The target was FAD assembly factor SdhE from Rhodospirillales: MDEFRKRLLYKASHRGMKEADRLIGDFALARIGTLSESQLTSFDLLLDESDNDLLKWIMEREEVPEWVDSNLITEIINFNKEQ

The starting antibody Fv, numbered sequentially along each chain, was: VH: EVQLVESGGGLVQPGGSLRLSCAASGFTVSDYEMNWVRQAPGKGLEWVGEIRDKAQGGTTHYAESVKGRFTISRDDSKNSLYLQMNSLKTEDTAVYYCARLAPFSWDLDDPSDGEHPWGQGTTVTVSS VL: DIVMTQTPLSLSVTPGQPASISCKSSQSRLSGYFDLFRNWVLQKPGQSPQRLIYEGSNRASGVPDRFSGSGSGTDFTLKISRVEAEDVGVYYCMQGLDDYTFGQGTKLEIK

Folding the sequences together gives this model.
């Protein structure tokens, strides 16, 4: 696995909030090796968002803003529902 | 190049307090998750707690054995990490190490990326 | 809390012979990438701990190639193909996915 994917996996698993660690980190732990280059770029941008915003979107408490990759958020939501 | 140096250990009575320091050189401490690990005499390594990098909000997390009594902090202007230990117990007697257990930062230009430094340790003795 | 259980807790090895240390994690929350958070740490007599193996199987700088890490699932193994006198010390497995936890340590001595 290349260094960029390793860095994103680490950052997804080591958030400020433990709930974000689980929901985003578990997705990354399962899928980081299979994400396309465009999905990795979107994931990198997503990981710069606050844990509160990420959790609101993943838990479907708020609509995803236009500038956020809604397809990637949907994949994270679906992954966590299949658990 | 990268180096961590602990200080502030000493002898203290049960119920007392100490503040340990960890001076970092060769890298920017706030770019990394930083950890305290301790080792009681004749025993194994025990994780004490961490402070996350500044980009992850600088949050702190602690082992259950020290939660509520120990506080980790960072001073960016001094490139230093601290462990404030309150309500000390005899079972807190140990050598205390600061360490960079996770190698990654958000700063891709940092030449220390991938390194795992440990300090030399500082000894805390909690005894009457 | 991921508990790391090491076996054996003590080894006495004739120089030139192989050694193997096992570590088992208590959690089964594992994918093929959990190994990235598994490490081996060596503490030589009178020294600070130092990283020996990181990311499951990568040797830290200066670590001889007679050391190798492997594993999958809950199980992780450190192997030394030919033990030398300089290898004495205490070996700890460590996980870094959910907080940090260390195994109990395995003391390696030369016969």
């Amino acid at each position: 696995m290349d260094e960029f994917r390793k860095r994103l996996l680490y950052k997804a698993s080591h958030r400020g909030m433990k709930e974000a660690d689980r929901l985003i980190g578990d997705f990354a732990l399962a899928r980081i090796g299979t994400l396309s280059e465009s999905q990795l770029t979107s994931f990198d941008l997503l990981l710069d968002e606050s844990d509160n915003d990420l959790l609101k979107w993943i838990m479907e408490r708020e609509e995803v803003p236009e500038w956020v990759d809604s397809n990637l958020i949907t994949e994270i939501i679906n992954f966590n529902k299949e658990q | 190049e990268v180096q961590l140096v602990e200080s502030g250990g000493g002898l203290v009575q049960p119920g007392g307090s100490l503040r340990l320091s960890c001076a970092a050189s060769g890298f920017t401490v706030s770019d990394y998750e930083m950890n305290w690990v301790r080792q009681a005499p004749g025993k194994g390594l025990e994780w004490v707690g961490e402070i996350r990098d500044k980009a992850q909000g600088g949050t702190t997390h602690y082992a259950e054995s020290v939660k509520g009594r120990f506080t980790i902090s960072r001073d960016d202007s001094k490139n230093s990490l601290y462990l404030q230990m309150n309500s000390l117990k005899t079972e807190d007697t140990a050598v205390y190490y600061c360490a960079r257990l996770a190698p990654f930062s958000w700063d891709l230009d940092d030449p220390s990326d991938g390194e795992h430094p440990w300090g030399q340790g500082t000894t805390v003795t909690v005894s009457s | 809390d991921i508990v790391m259980t090491q076996t054996p807790l003590s080894l006495s090895v004739t120089p030139g012979q192989p050694a193997s240390i096992s570590c088992k994690s208590s959690q089964s929350r594992l994918s093929g990438y959990f190994d990235l958070f598994r490490n081996w740490v060596l503490q030589k007599p009178g020294q600070s701990p130092q990283r020996l193996i990181y990311e499951g199987s990568n040797r830290a700088s200066g670590v001889p190639d007679r050391f190798s890490g492997s594993g999958s699932g809950t199980d992780f193994t450190l192997k030394i193909s030919r033990v030398e006198a300089e290898d004495v010390g205490v070996y700890y497995c460590m996980q870094g996915l959910d907080d940090y936890t260390f195994g109990q340590g395995t003391k390696l001595e030369i016969k």

Every statement about binding rests on a computed assessment of a predicted structure, not on measurement.

The first step changed light-chain Leu36 to Lys in CDR-L1, where the leucine lay against target Met1 and Lys6. Predicted affinity fell sharply. The variant could not be placed reliably, perhaps because a positive charge had replaced a nonpolar contact beside target Lys6.

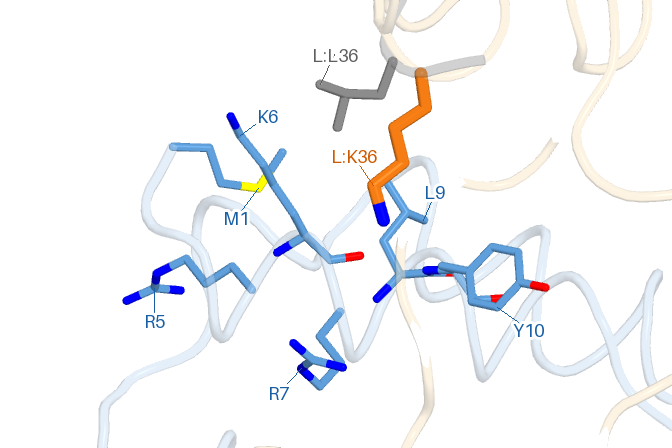
Light-chain Leu36 to Lys, overlaid on the earlier pose, with the old side chain gray, the new one orange and target residues, including Met1 and Lys6, blue. In every panel, a dashed line is a polar contact in that particular model; only those that persist from model to model count as bonds in the text.

The second step changed the same light-chain Leu36 to Glu. This variant was much less likely to bind, by the model, and its placement was also uncertain. Since both charges fared badly, the site probably favored a nonpolar side chain.

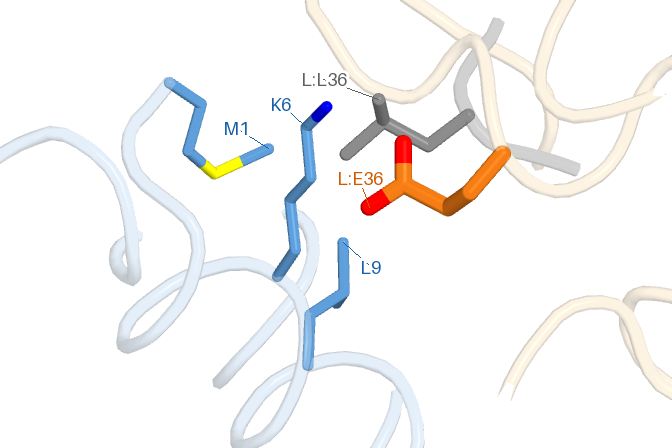
Light-chain Leu36 to Glu, with target Met1, Lys6 and Leu9.

Next, heavy-chain Glu33 to Met (CDR-H1) was paired with heavy-chain Phe104 to Ser (CDR-H3). The glutamate had grazed target Tyr10 and His14, while the phenylalanine rested on target Arg7 and Tyr10. The pair came out behind in the prediction. Met33 met target His14, and a backbone hydrogen bond to target Arg7 shifted from heavy-chain Ser105 to Ser104. Lost aromatic packing was a plausible cause, although neither change was isolated.

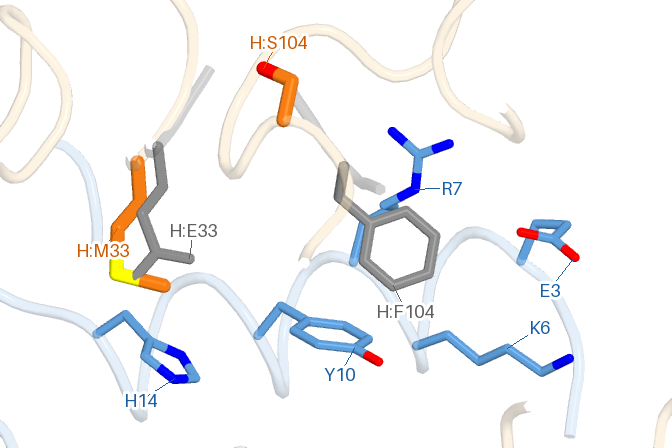
Heavy-chain Glu33 to Met and Phe104 to Ser, with target Arg7, Tyr10 and His14.

Heavy-chain Phe104 to His then altered only the ring lying on target Arg7 and Tyr10. The change was predicted to diminish binding. Histidine merely brushed target Glu3, Lys6 and Arg7; elsewhere, heavy-chain Thr59 left target Gly16, and light-chain Asp99 lost its salt bridge to target Lys18. A smaller, more polar ring apparently covered this patch less well.

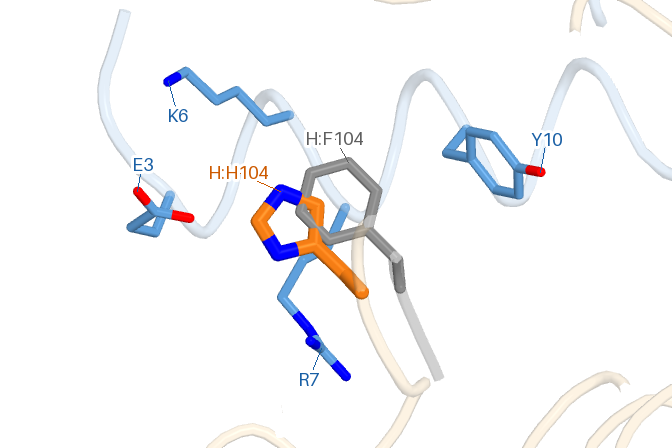
Heavy-chain Phe104 to His, with target Glu3, Lys6, Arg7 and Tyr10.

The fifth step combined heavy-chain Ser105 to Arg (CDR-H3) with light-chain Glu55 to Lys (CDR-L2). The serine's backbone had hydrogen-bonded to target Arg7, and the glutamate had formed a salt bridge with target Lys6. Together the changes were predicted to be very harmful, and no dependable pose emerged. Repulsion from these basic target residues was a likely reason, though either change could have been responsible.

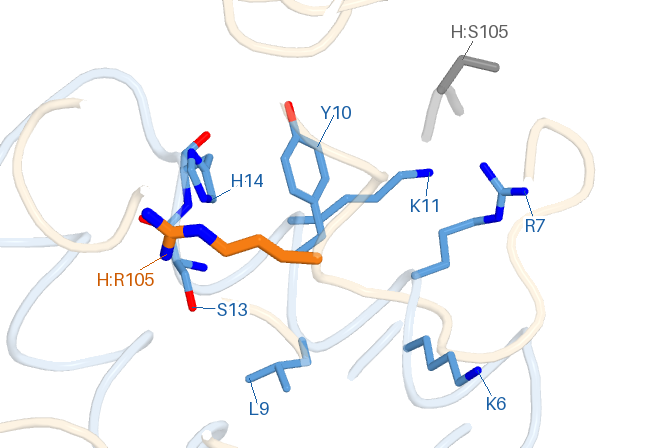
Heavy-chain Ser105 to Arg, overlaid on the earlier pose, with target Lys6, Arg7 and Lys11.

With the starting design still the incumbent, the next change was light-chain Leu97 to Tyr in CDR-L3. The leucine had only skimmed target Ser13, His14 and Leu29. Predicted affinity rose, and the variant became the incumbent. Tyr97 packed against target Ser13 and Leu29 and hydrogen-bonded to target Asp26 and the backbone of Gly25 and Asp26. Light-chain Asp98 gained a salt bridge to target Arg22, while heavy-chain Ala102 lost contact with target Tyr10. Tyrosine probably suited the site by offering both a broad ring and a polar tip.

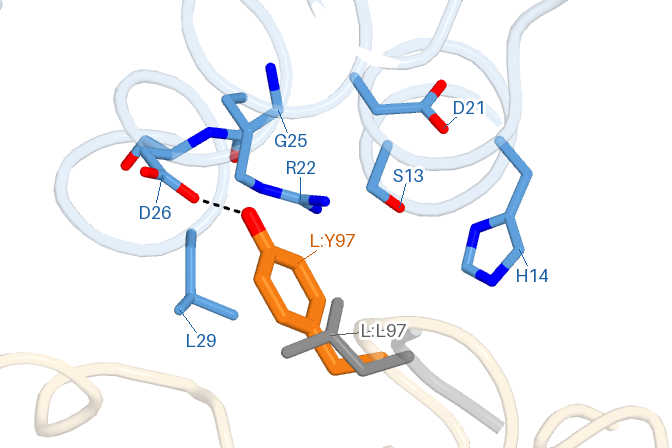
Light-chain Leu97 to Tyr, with target Ser13, Gly25, Asp26 and Leu29.

Light-chain Ser31 to Leu replaced a CDR-L1 residue that, in the new incumbent, lightly touched target Leu29. It was predicted to be harmless but brought no gain and was not kept. The leucine made equally marginal contact, so its extra bulk apparently went unused.

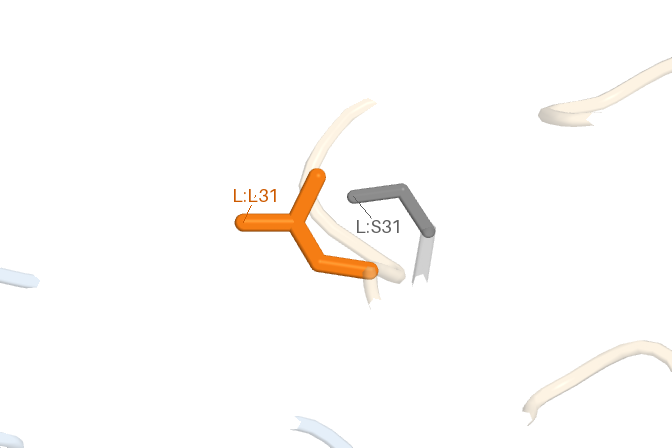
Light-chain Ser31 to Leu, with no target residue near enough to be drawn.

The eighth step changed light-chain Tyr97 to Lys, at the position contacting target Ser13, Gly25, Asp26 and Leu29. By the model, this variant was less likely to bind. Lysine kept the packing and formed a salt bridge with target Asp26, but lacked the hydrogen bonds to the target backbone. In the light chain, Tyr100 replaced Phe37 against target His14, and Asp98 lost its bridge to target Lys18. A charge pair seemed an incomplete substitute for tyrosine's ring and hydrogen bonds.

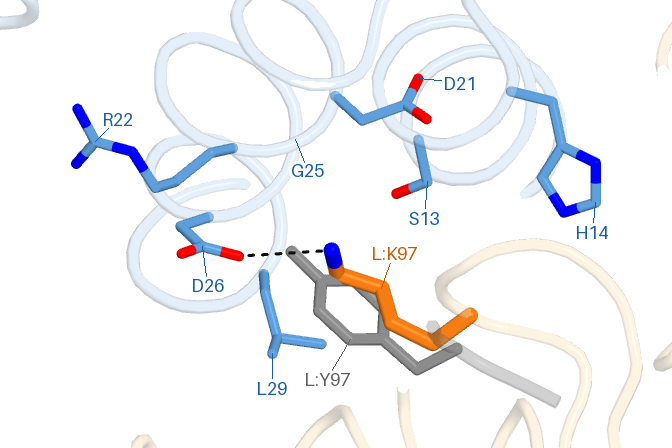
Light-chain Tyr97 to Lys, with target Ser13, Asp26 and Leu29.

Light-chain Tyr97 to Met, at the same site, came out far behind the incumbent in the prediction. Methionine still lay against target Ser13 and Leu29 but made no polar bonds. Taken with leucine and lysine, this suggested that packing alone was insufficient and that bonding around target Asp26 mattered.

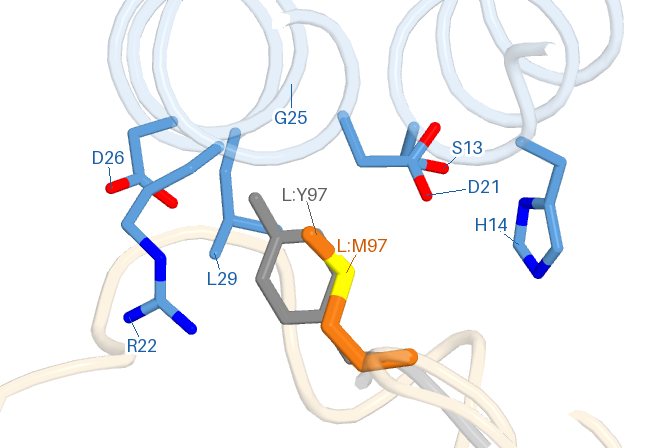
Light-chain Tyr97 to Met, with target Ser13, Asp26 and Leu29.

The tenth step joined heavy-chain Glu33 to Trp with light-chain Leu30 to Gln (CDR-L1). In the incumbent, the glutamate hydrogen-bonded to target Tyr10, and the leucine had no stable target contact. The combination was predicted to be harmful. Trp33 lay against target His14, Gln30 stayed unengaged, and light-chain Phe37 lost contact with target Leu29. Losing the hydrogen bond may have contributed, but the two changes could not be separated.

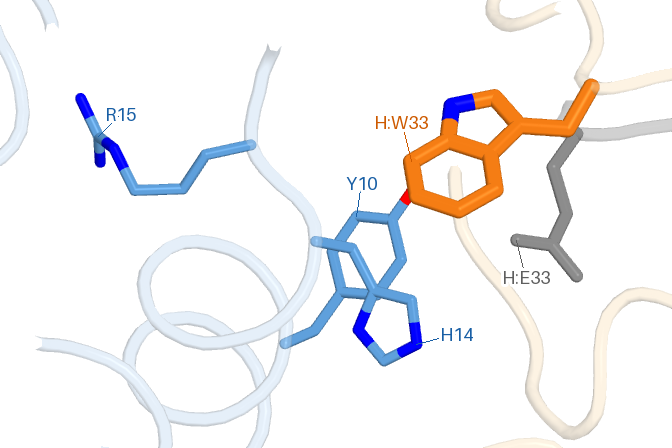
Heavy-chain Glu33 to Trp, with target Tyr10, His14 and Arg15.

Light-chain Ser31 to Leu was then combined with light-chain Gly32 to Leu. The serine had grazed target Leu29, and the glycine had no lasting target partner. Predicted affinity fell. Leu31 made no consistent contact and Leu32 only brushed target Leu29 and Ala30, although heavy-chain Gln56 gained a hydrogen bond to the target His14 backbone and light-chain Tyr97 packed against target Gly25. Because Leu31 alone had been neutral, adding a second leucine beside it seemed responsible; the contacts did not explain why.

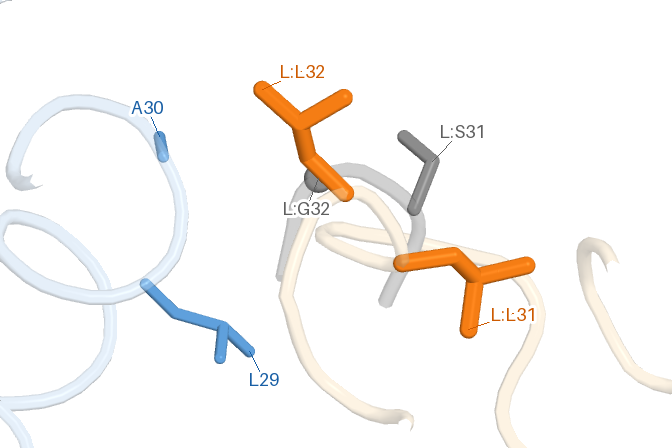
Light-chain Ser31 to Leu and Gly32 to Leu, with target Leu29 and Ala30.

The twelfth step changed the unengaged light-chain Leu30 to Tyr. The variant came out level in the prediction, and the incumbent stayed. Tyr30 reached target Leu29 and heavy-chain Ala102 regained target Tyr10, but these contacts apparently added little.

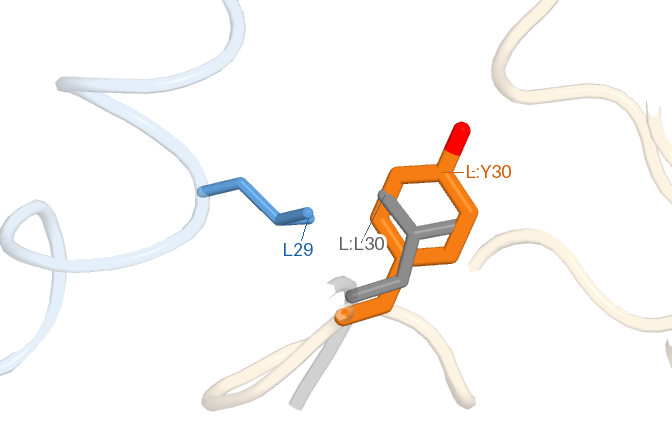
Light-chain Leu30 to Tyr, with target Leu29.

Heavy-chain Gln56 to Asn (CDR-H2) was tested with heavy-chain Gly114 to Leu (CDR-H3). The glutamine had rested on target Lys11, whereas the glycine made no regular contact. Predicted affinity was essentially unchanged, and neither change was kept. Asn56 only skimmed target Tyr10 and Lys11, and Leu114 found no partner, suggesting that the glutamine's contact was dispensable.

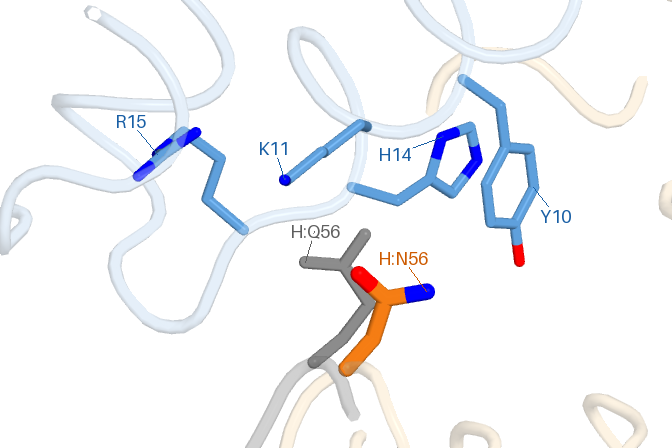
Heavy-chain Gln56 to Asn, with target Tyr10 and Lys11.

Light-chain Asp98 to Gly altered a CDR-L3 residue that formed salt bridges with target Lys18 and Arg22. The change was predicted to diminish binding. The glycine backbone hydrogen-bonded to target His14, but both bridges vanished, as did the packing of light-chain Phe37 on that histidine. This basic patch probably favored an acidic partner.

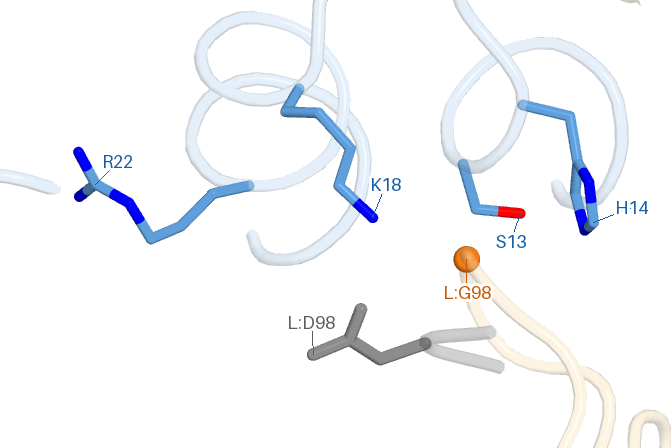
Light-chain Asp98 to Gly, with target His14, Lys18 and Arg22.

The next step paired light-chain Gly32 to Leu with light-chain Phe34 to Leu in CDR-L1. The glycine had no stable contact, and the phenylalanine just reached target Leu29. The pair was predicted to boost binding and was carried forward. Leu32 remained unengaged, while Leu34 and light-chain Arg29 settled against target Leu29. Light-chain Leu36 exchanged target Met1 for Leu9, heavy-chain Ala102 regained target Tyr10, and heavy-chain Trp106 lost packing on target Arg7 and Tyr10. The loop may have fitted more closely around target Leu29, although neither change could be credited alone.

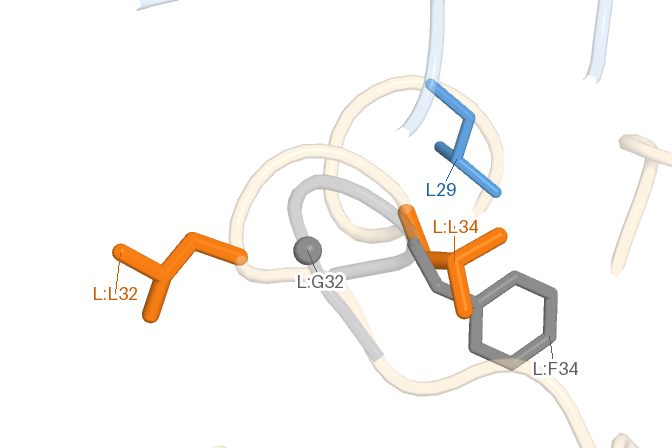
Light-chain Gly32 to Leu and Phe34 to Leu, with target Leu29.

The best design thus carried light-chain Gly32 to Leu, Phe34 to Leu and Leu97 to Tyr. It came out far ahead of the start in the prediction, with an interface modelled at moderate confidence: VH: EVQLVESGGGLVQPGGSLRLSCAASGFTVSDYEMNWVRQAPGKGLEWVGEIRDKAQGGTTHYAESVKGRFTISRDDSKNSLYLQMNSLKTEDTAVYYCARLAPFSWDLDDPSDGEHPWGQGTTVTVSS VL: DIVMTQTPLSLSVTPGQPASISCKSSQSRLSLYLDLFRNWVLQKPGQSPQRLIYEGSNRASGVPDRFSGSGSGTDFTLKISRVEAEDVGVYYCMQGYDDYTFGQGTKLEIK

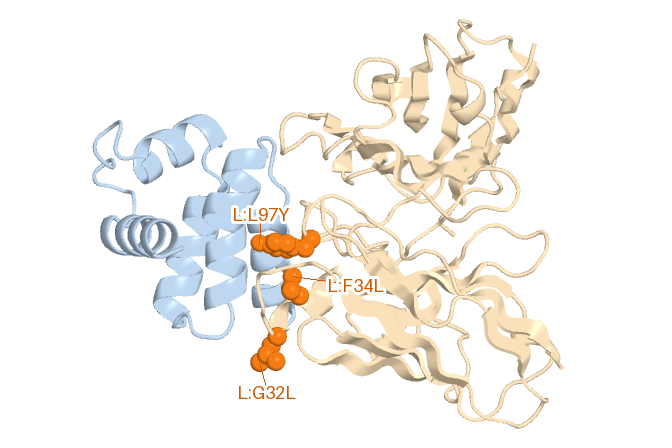
The final complex, with the target pale blue, the binder pale orange and side chains that differ from the start as orange spheres.

Overall, the predictions favored light-chain Tyr97, which both packed against target Ser13 and Leu29 and hydrogen-bonded around target Asp26. They also favored nonpolar light-chain Leu36 beside target Lys6 and Leu9, a hydrophobic ring at heavy-chain 104 over target Arg7 and Tyr10, and leucines together at light-chain 32 and 34. Acidic residues met the target's basic ones: light-chain Glu55, Asp98 and Asp99 paired with target Lys6, Arg22 and Lys18, respectively, and heavy-chain Asp113 with target Arg7, although only Asp98 was tested alone. The predictions disfavored charge at light-chain 36, removal of the light-chain 98 carboxylate, and the replacements tried for light-chain Tyr97 and heavy-chain Phe104. Less certainly, because the changes came in pairs, they also disfavored added positive charge near target Lys6 and Arg7, bulky nonpolar residues at heavy-chain 33, and adjacent leucines at light-chain 31 and 32.